User: What chemical problem does this site on a MOSC domain-containing protein from Aeromicrobium pose for a 64-residue minibinder?

Target: MEFEIVSLLVSRVRRYEGRPSEGTAPYDIRDELVDSARVRAHKGLVGDRYFGSRFAFATMTLIAAESIEQLEREIAGDGLFPAANVPFDPALARRNLVTRGLDVDSLARTTFTLDAGRGPIRFRSMTPANPCAWMNTVYAPGAHQALRGHGGIRCEPLDDGELSVGSATITDIVPIPPEELTRRIKAAPTS

Starting binder: MKITLEIRLSDDSALFTFYDEKGNILGDFTEDFNLKSEKSLKLFAEKVKDGFEDFIDEFVKKNL

Predicted complex (target, then binder):
Amino acid sequence: MEFEIVSLLVSRVRRYEGRPSEGTAPYDIRDELVDSARVRAHKGLVGDRYFGSRFAFATMTLIAAESIEQLEREIAGDGLFPAANVPFDPALARRNLVTRGLDVDSLARTTFTLDAGRGPIRFRSMTPANPCAWMNTVYAPGAHQALRGHGGIRCEPLDDGELSVGSATITDIVPIPPEELTRRIKAAPTS
Amino acid sequence: MKITLEIRLSDDSALFTFYDEKGNILGDFTEDFNLKSEKSLKLFAEKVKDGFEDFIDEFVKKNL
């Protein structure tokens, strides 16, 4: 199945910390978008703030651009809430990959393989990626609640490789057996 | 019915896991969290509330 990687975010900087009402220091998201990125198995994207996390299952994130576009239609429709940042830029969700043509939320708790033209990379997603309250500040009031179930996924790369913006394929989407999911979650590091 | 919430923290994330009395996972979610940030730590209660609300929404969908 073909889809598109619309953007890749690789950043050493965590920006959505503290009270959302206080906002972030000024920055330009375009400075953190890259055309390609190196993937290391069990570590994530080289140069990213989550690279090498003790929670290997949480080192990479994906979201569908369609989820943010639907959010905009639901919130900005008929002028109920003038949006703070219309049109809504999906990159501001600060997921590593923004995609188009892929049902990203359905990939939670599956394994799958992505190929962005540089060879296949296997992934395991053990959890969805919950939206946070910062969505209310970044997009508009109500965005946090409206994005529930549509915040994308967290995943772990299982192979080394490279991802790039542009056309990609997804193959081998396999649900993680419940017993395996339970075992892997229970084995996650404590401390 | 007894539901157990386990929260595991790392430098960069929080893992929320909800179990039934038999140890089956009823739900699991991750949130951004920074164990080294005073700002992140002061919002811990809000993170817990968000995770619980997400669990309830998923639990209701599965059981109703």
């Amino acid at each position: 199945m073909e889809f598109e990687i619309v953007s890749l975010l690789v950043s050493r900087v965590r920006r959505y910390e503290g009270r959302p009402s206080e906002g972030t220091a000024p920055y330009d998201i375009r400075d953190e978008l890259v055309d390609s990125a190196r993937v290391r198995a069990h570590k994530g994207l080289v140069g990213d703030r989550y690279f090498g996390s003790r929670f290997a299952f949480a080192t990479m994130t994906l979201i569908a651009a369609e989820s943010i576009e639907q959010l905009e239609r639901e919130i900005a429709g008929d002028g109920l809430f003038p949006a703070a940042n219309v049109p809504f830029d999906p990159a501001l969700a600060r997921r590593n990959l923004v995609t188009r043509g892929l049902d990203v939320d359905s990939l939670a708790r599956t394994t799958f393989t992505l190929d962005a033209g540089r060879g296949p990379i296997r992934f395991r997603s053990m959890t969805p990626a919950n939206p946070c309250a910062w969505m209310n500040t970044v997009y508009a009031p109500g965005a946090h609640q409206a994005l529930r179930g549509h915040g994308g996924i967290r995943c772990e790369p299982l192979d080394d490789g490279e991802l790039s913006v542009g056309s990609a394929t997804i193959t081998d989407i396999v649900p993680i057996p419940p017993e395996e999911l339970t075992r892997r979650i229970k084995a996650a590091p404590t401390s | 019915m007894k539901i157990t919430l386990e929260i595991r923290l790392s430098d960069d994330s929080a893992l929320f896991t909800f179990y039934d009395e038999k140890g089956n996972i009823l739900g699991d979610f991750t949130e951004d969290f920074n164990l080294k940030s005073e700002k992140s730590l002061k919002l811990f209660a809000e993170k817990v509330k968000d995770g619980f609300e997400d669990f309830i929404d998923e639990f209701v969908k599965k059981n109703l």

Advisor: The site mixes arginines with exposed aromatic and aliphatic groups, so a binder must cover greasy surface without stranding charges. Every structure and binding effect here is predicted by computation, not measured. Each variant is compared with the parent, the best design so far.

User: What do the binder substitutions L9I, D12Q and E53L do?

Advisor: Together they are predicted to be harmful. In the parent, L9 grazes the target, loop residue D12 hydrogen-bonds to target R14 and S53, and helical E53 pairs with target R148. Losing acids near arginines may matter, but the variant cannot be placed reliably.

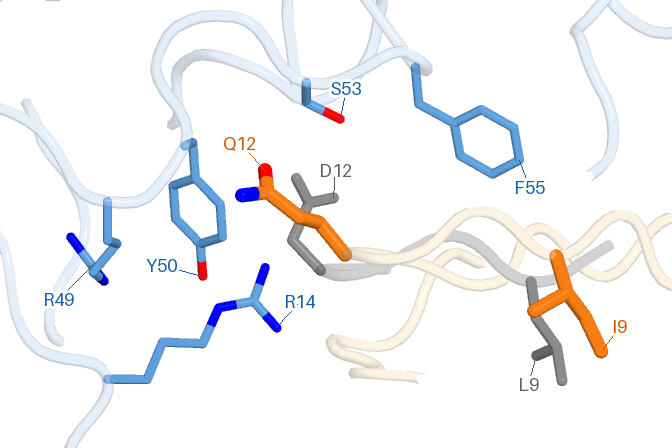
D12Q and L9I near target R14, Y50, S53 and F55, with old side chains gray, new ones orange and target residues blue. Each close-up shows one of several predicted models, with close polar atoms joined by dashes; the text counts only contacts that most of the models share.

User: And L15D with T17G, in strand 2?

Advisor: Predicted affinity is much lower, with no dependable binding geometry. L15 normally lies against target F55 and F57, and T17 against target I185. Aspartate probably suits that nonpolar surface poorly, while glycine removes a side chain and may loosen the strand.

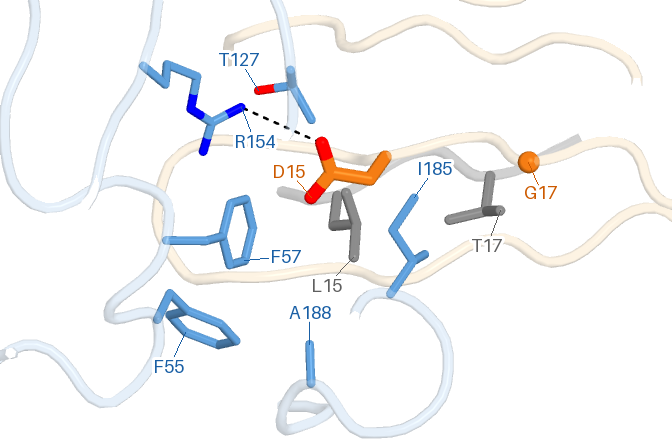
L15D and T17G near target F55, F57 and I185.

User: How about R8K and T30R?

Advisor: This pair is predicted to be harmful, and its placement is uncertain. R8 donates hydrogen bonds to the target backbone at I185, K186 and A188, which lysine may not reproduce. T30 touches target F57 and R154, where another arginine could bring crowding and repulsion.

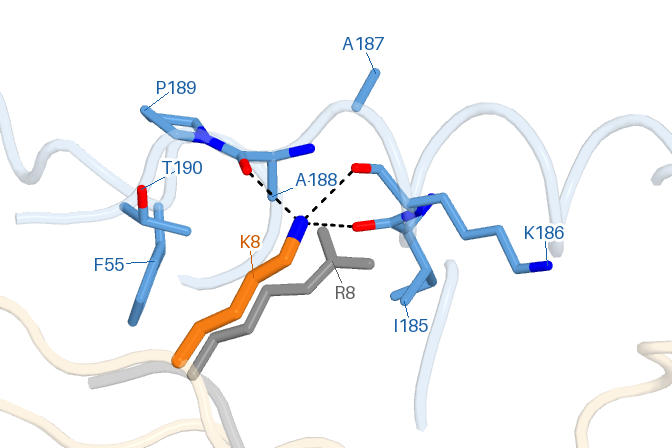
R8K near target I185, K186 and A188.

User: What about D32T alone, in strand 3?

Advisor: Predicted affinity is lower. D32 hydrogen-bonds to target Y50 and forms a salt bridge with target R154. No reliable complex emerges with threonine, suggesting that the carboxylate helps position the binder.

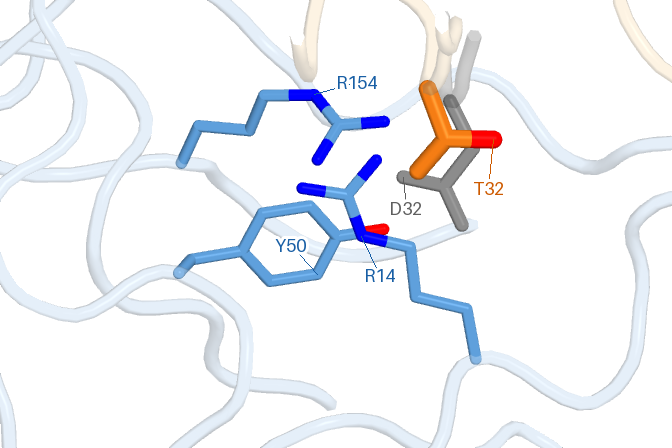
D32T near target R14, Y50 and R154.

User: What happens with S10V, S13Q and D28N?

Advisor: They are predicted to be helpful, and this variant becomes the parent. V10 extends serine's contact with target F55 to R54 and the P189–S191 stretch. Q13 reaches a hydrogen bond with target S53. N28 trades a salt bridge to target R109 for hydrogen bonds to R109 and the M126 backbone. Any of these could supply the gain.

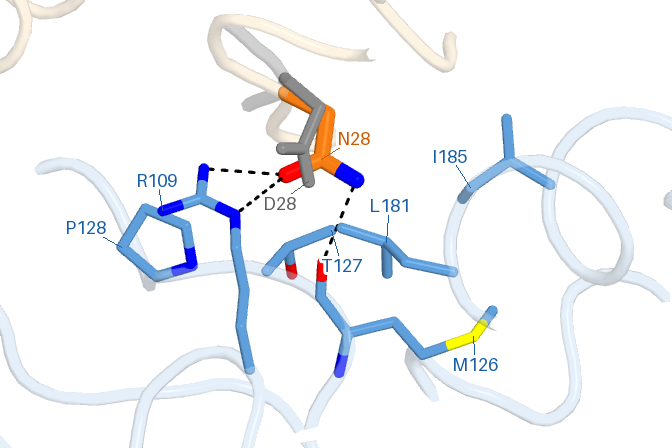
D28N near target R109, M126 and T127.

User: And N24R, E53L and E58N?

Advisor: Predicted affinity ends up lower. Loop position 24 stays peripheral. On the helix, L53 still touches target R148 but cannot pair with its charge, and N58 gives up the salt bridge to target R109. Those lost pairings are a plausible cause.

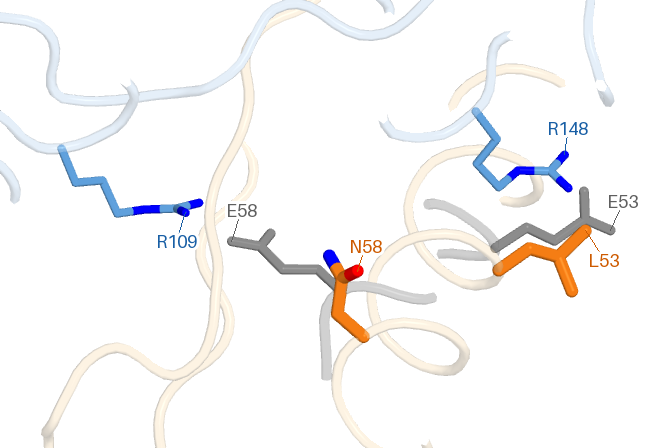
E53L and E58N near target R109 and R148.

User: What of K39Y, L43D and E46Q, along the helix?

Advisor: The set is predicted to be harmless, with affinity about unchanged, so the parent stays. Y39 rests against target G18 and R19 but loses lysine's salt bridge to target E22. D43 abandons leucine's contacts with G18 and R19, and position 46 hardly participates either way. This edge may be tolerant, or the effects may cancel.

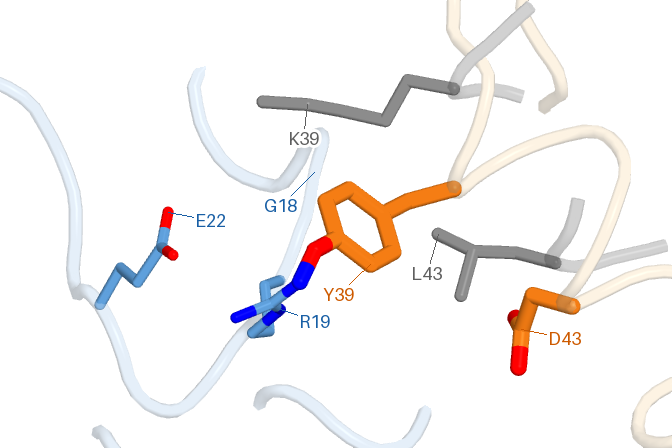
K39Y and L43D near target G18, R19 and E22.

User: How do L15I and F29L fare?

Advisor: They are predicted to be very harmful, leaving no trustworthy model of the complex. In the parent, L15 meets target F55 and F57, and F29 meets target N130. Both replacements remain hydrophobic, so shape probably matters, at the interface or within the binder's fold.

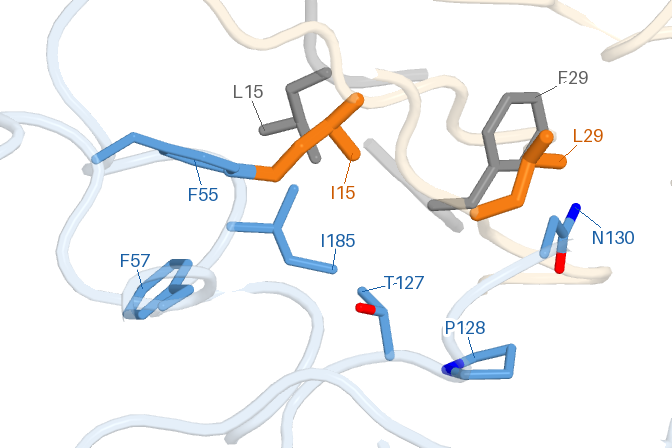
L15I and F29L near target F55, F57 and N130.

User: And T30V by itself?

Advisor: Predicted affinity is higher, and V30 is carried forward. Swapping hydroxyl for methyl keeps the contact with target F57 and adds A58, while the binder backbone hydrogen-bonds to target R154. A small nonpolar group seems to fit better here, even though binder D32 loses its salt bridge to R154.

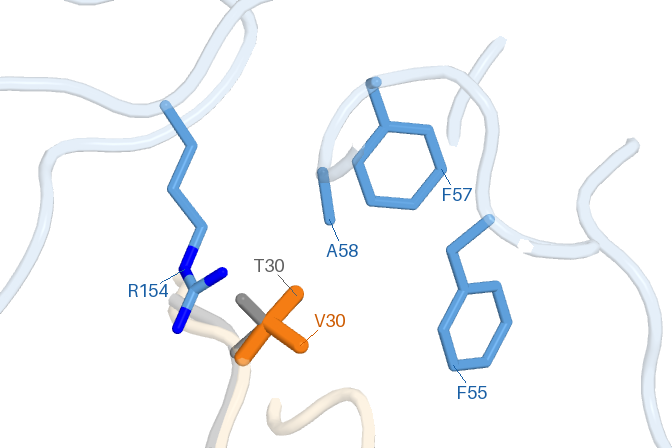
T30V near target F57, A58 and R154.

User: What about L9T with V30W?

Advisor: The result is much lower predicted affinity. Position 9, previously marginal, gains a backbone hydrogen bond to target S191. W30 reaches target Y50 but loses F57 and the hydrogen bond to R154. The large ring may displace the sheet, although L9T could also contribute.

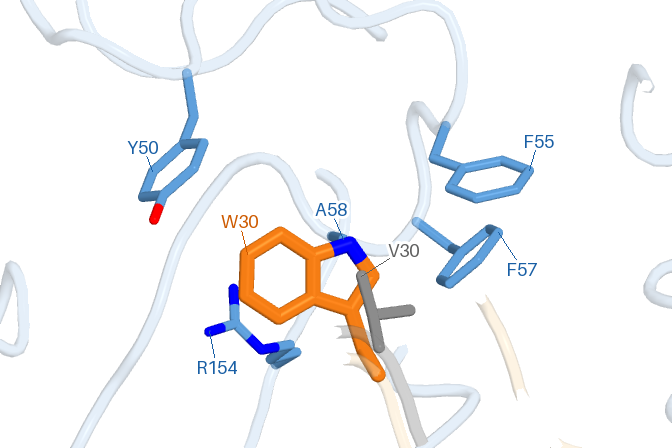
V30W near target Y50, F57, A58 and R154.

User: How about N28E, D32H and D54S?

Advisor: Together they are predicted to be strongly harmful. E28 gains a salt bridge to target R109 but loses the hydrogen bond to the M126 backbone. H32 drops aspartate's links to target Y50 and the charge of R14, hydrogen-bonding to target E17 instead. S54 hydrogen-bonds to target R148 in place of a salt bridge. The new charge pair apparently cannot offset the losses.

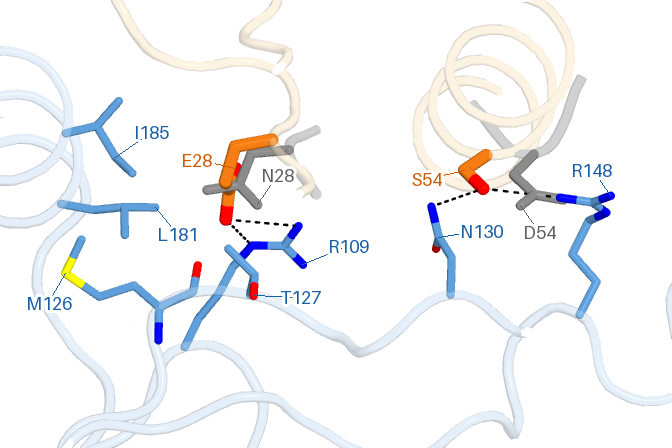
N28E and D54S near target R109, M126, N130 and R148.

User: And D50F with D54I, on the helix?

Advisor: This pair is predicted to be helpful and joins the parent. D50 touches only target H144, whereas F50 also covers P131, Q145 and R148. I54 leans against R148, giving up aspartate's salt bridge and its hydrogen bond to target N130. Broader nonpolar coverage probably outweighs those polar interactions.

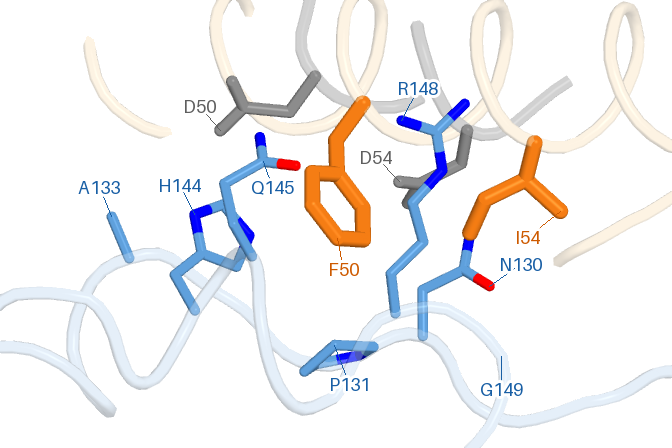
D50F and D54I near target N130, P131, H144, Q145 and R148.

User: What do D12Y and K47W do?

Advisor: They leave predicted affinity far lower. Y12 still touches target R14, but the parent's salt bridge and backbone hydrogen bond to it disappear. Position 47 goes from brushing target C132 to no lasting contact. Losing the R14 pairing is the most visible explanation, though it is not isolated.

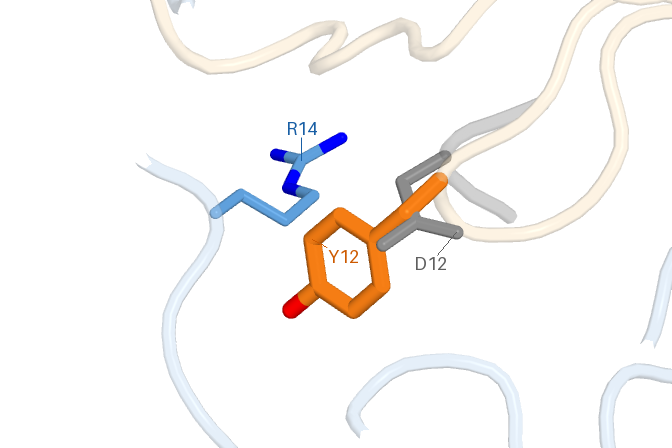
D12Y beside target R14.

User: And L43M with F50L?

Advisor: The combination is predicted to be harmful. M43 shifts from target E17 and W134 toward G18 and R19. L50 retains target P131, H144 and R148 but misses Q145. Leucine may cover this patch less well than a ring, though methionine may share the blame.

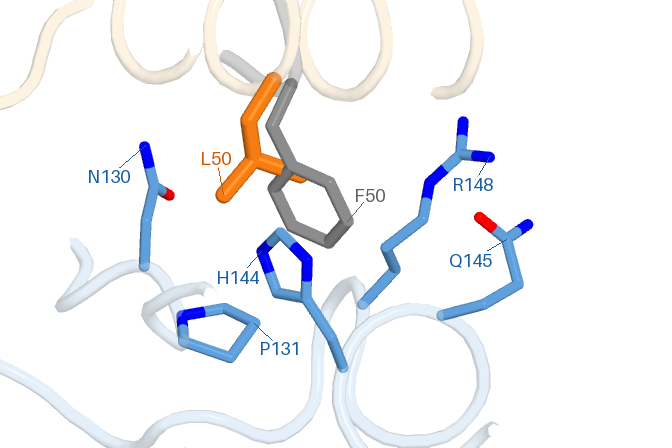
F50L near target P131, H144, Q145 and R148.

User: What about Q13V alone?

Advisor: Predicted affinity is much lower. Valine still touches target F55 but cannot make glutamine's hydrogen bond to target S53. Binder D12 and V30 also lose their backbone hydrogen bonds to the target, suggesting that Q13 steadies the surrounding interface.

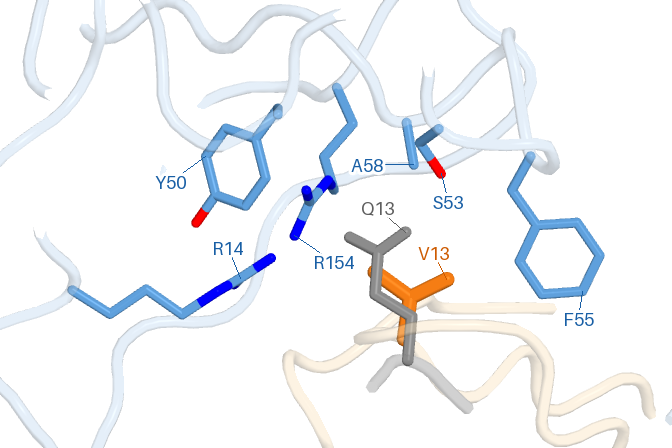
Q13V near target S53 and F55.

User: How do I25V and G27D fare?

Advisor: They are predicted to be helpful, and both are kept. In the loop, V25 loses target L181, retains T182 and I185, and gains a backbone hydrogen bond to T182. Where glycine only skims target R109, D27 forms a salt bridge. Closer loop seating and charge pairing could each contribute.

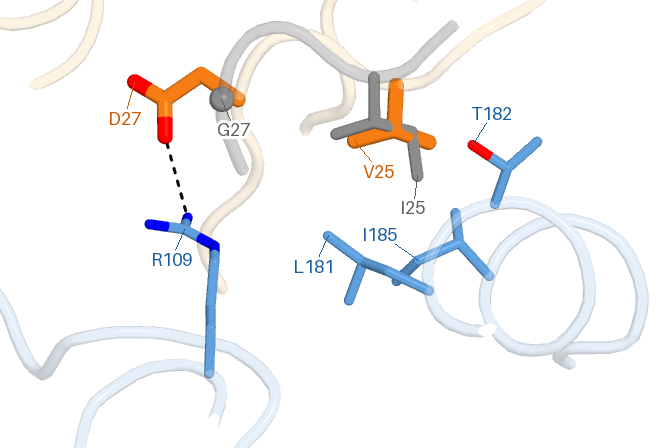
I25V and G27D near target R109, L181, T182 and I185.

User: And K42R with L43S?

Advisor: Here predicted affinity is lower. K42 sits near the similarly charged target R19, while R42 makes no persistent contact. S43 loses leucine's contacts with target E17 and W134. That may be the cost, although the earlier variant carrying L43D is tolerated in a parent without the W134 contact.

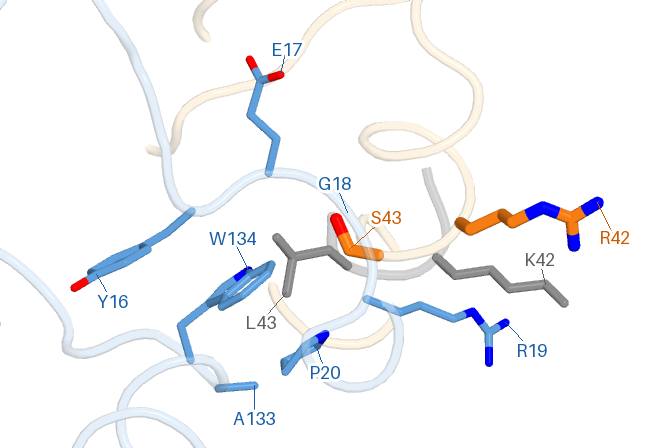
L43S and K42R near target E17, R19 and W134.

User: Which design is best overall?

Advisor: The one combining S10V, S13Q, I25V, G27D, D28N, T30V, D50F and D54I. Its predicted affinity is much higher than the starting binder's, and its interface is modelled with confidence.

Final binder: MKITLEIRLVDDQALFTFYDEKGNVLDNFVEDFNLKSEKSLKLFAEKVKFGFEIFIDEFVKKNL

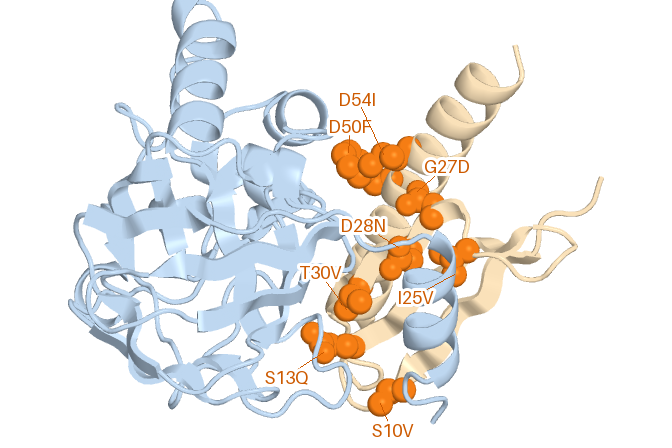
The final complex, with the target pale blue, the binder pale orange and side chains that differ from the start as orange spheres.

User: So what does this target want from a binder?

Advisor: The predictions favor closely fitted nonpolar groups: binder V10, L15 and V30 over target F55 and F57, and F50 with I54 over the P131–R148 patch. Around these, they favor Q13 reaching target S53, R8 and N28 bonding to target backbone, D12 and D32 beside target R14, and D27 beside target R109.

Single substitutions support V30, Q13 and D32 most directly, while the rest is inferred from grouped changes. The predictions argue against bulk at 30, charge or altered branching at 15, and removing the polar groups at 12, 13 or 32. They also suggest that an arginine need not always meet an acid, since variants that trade a salt bridge for hydrogen bonds or nonpolar coverage can come out ahead.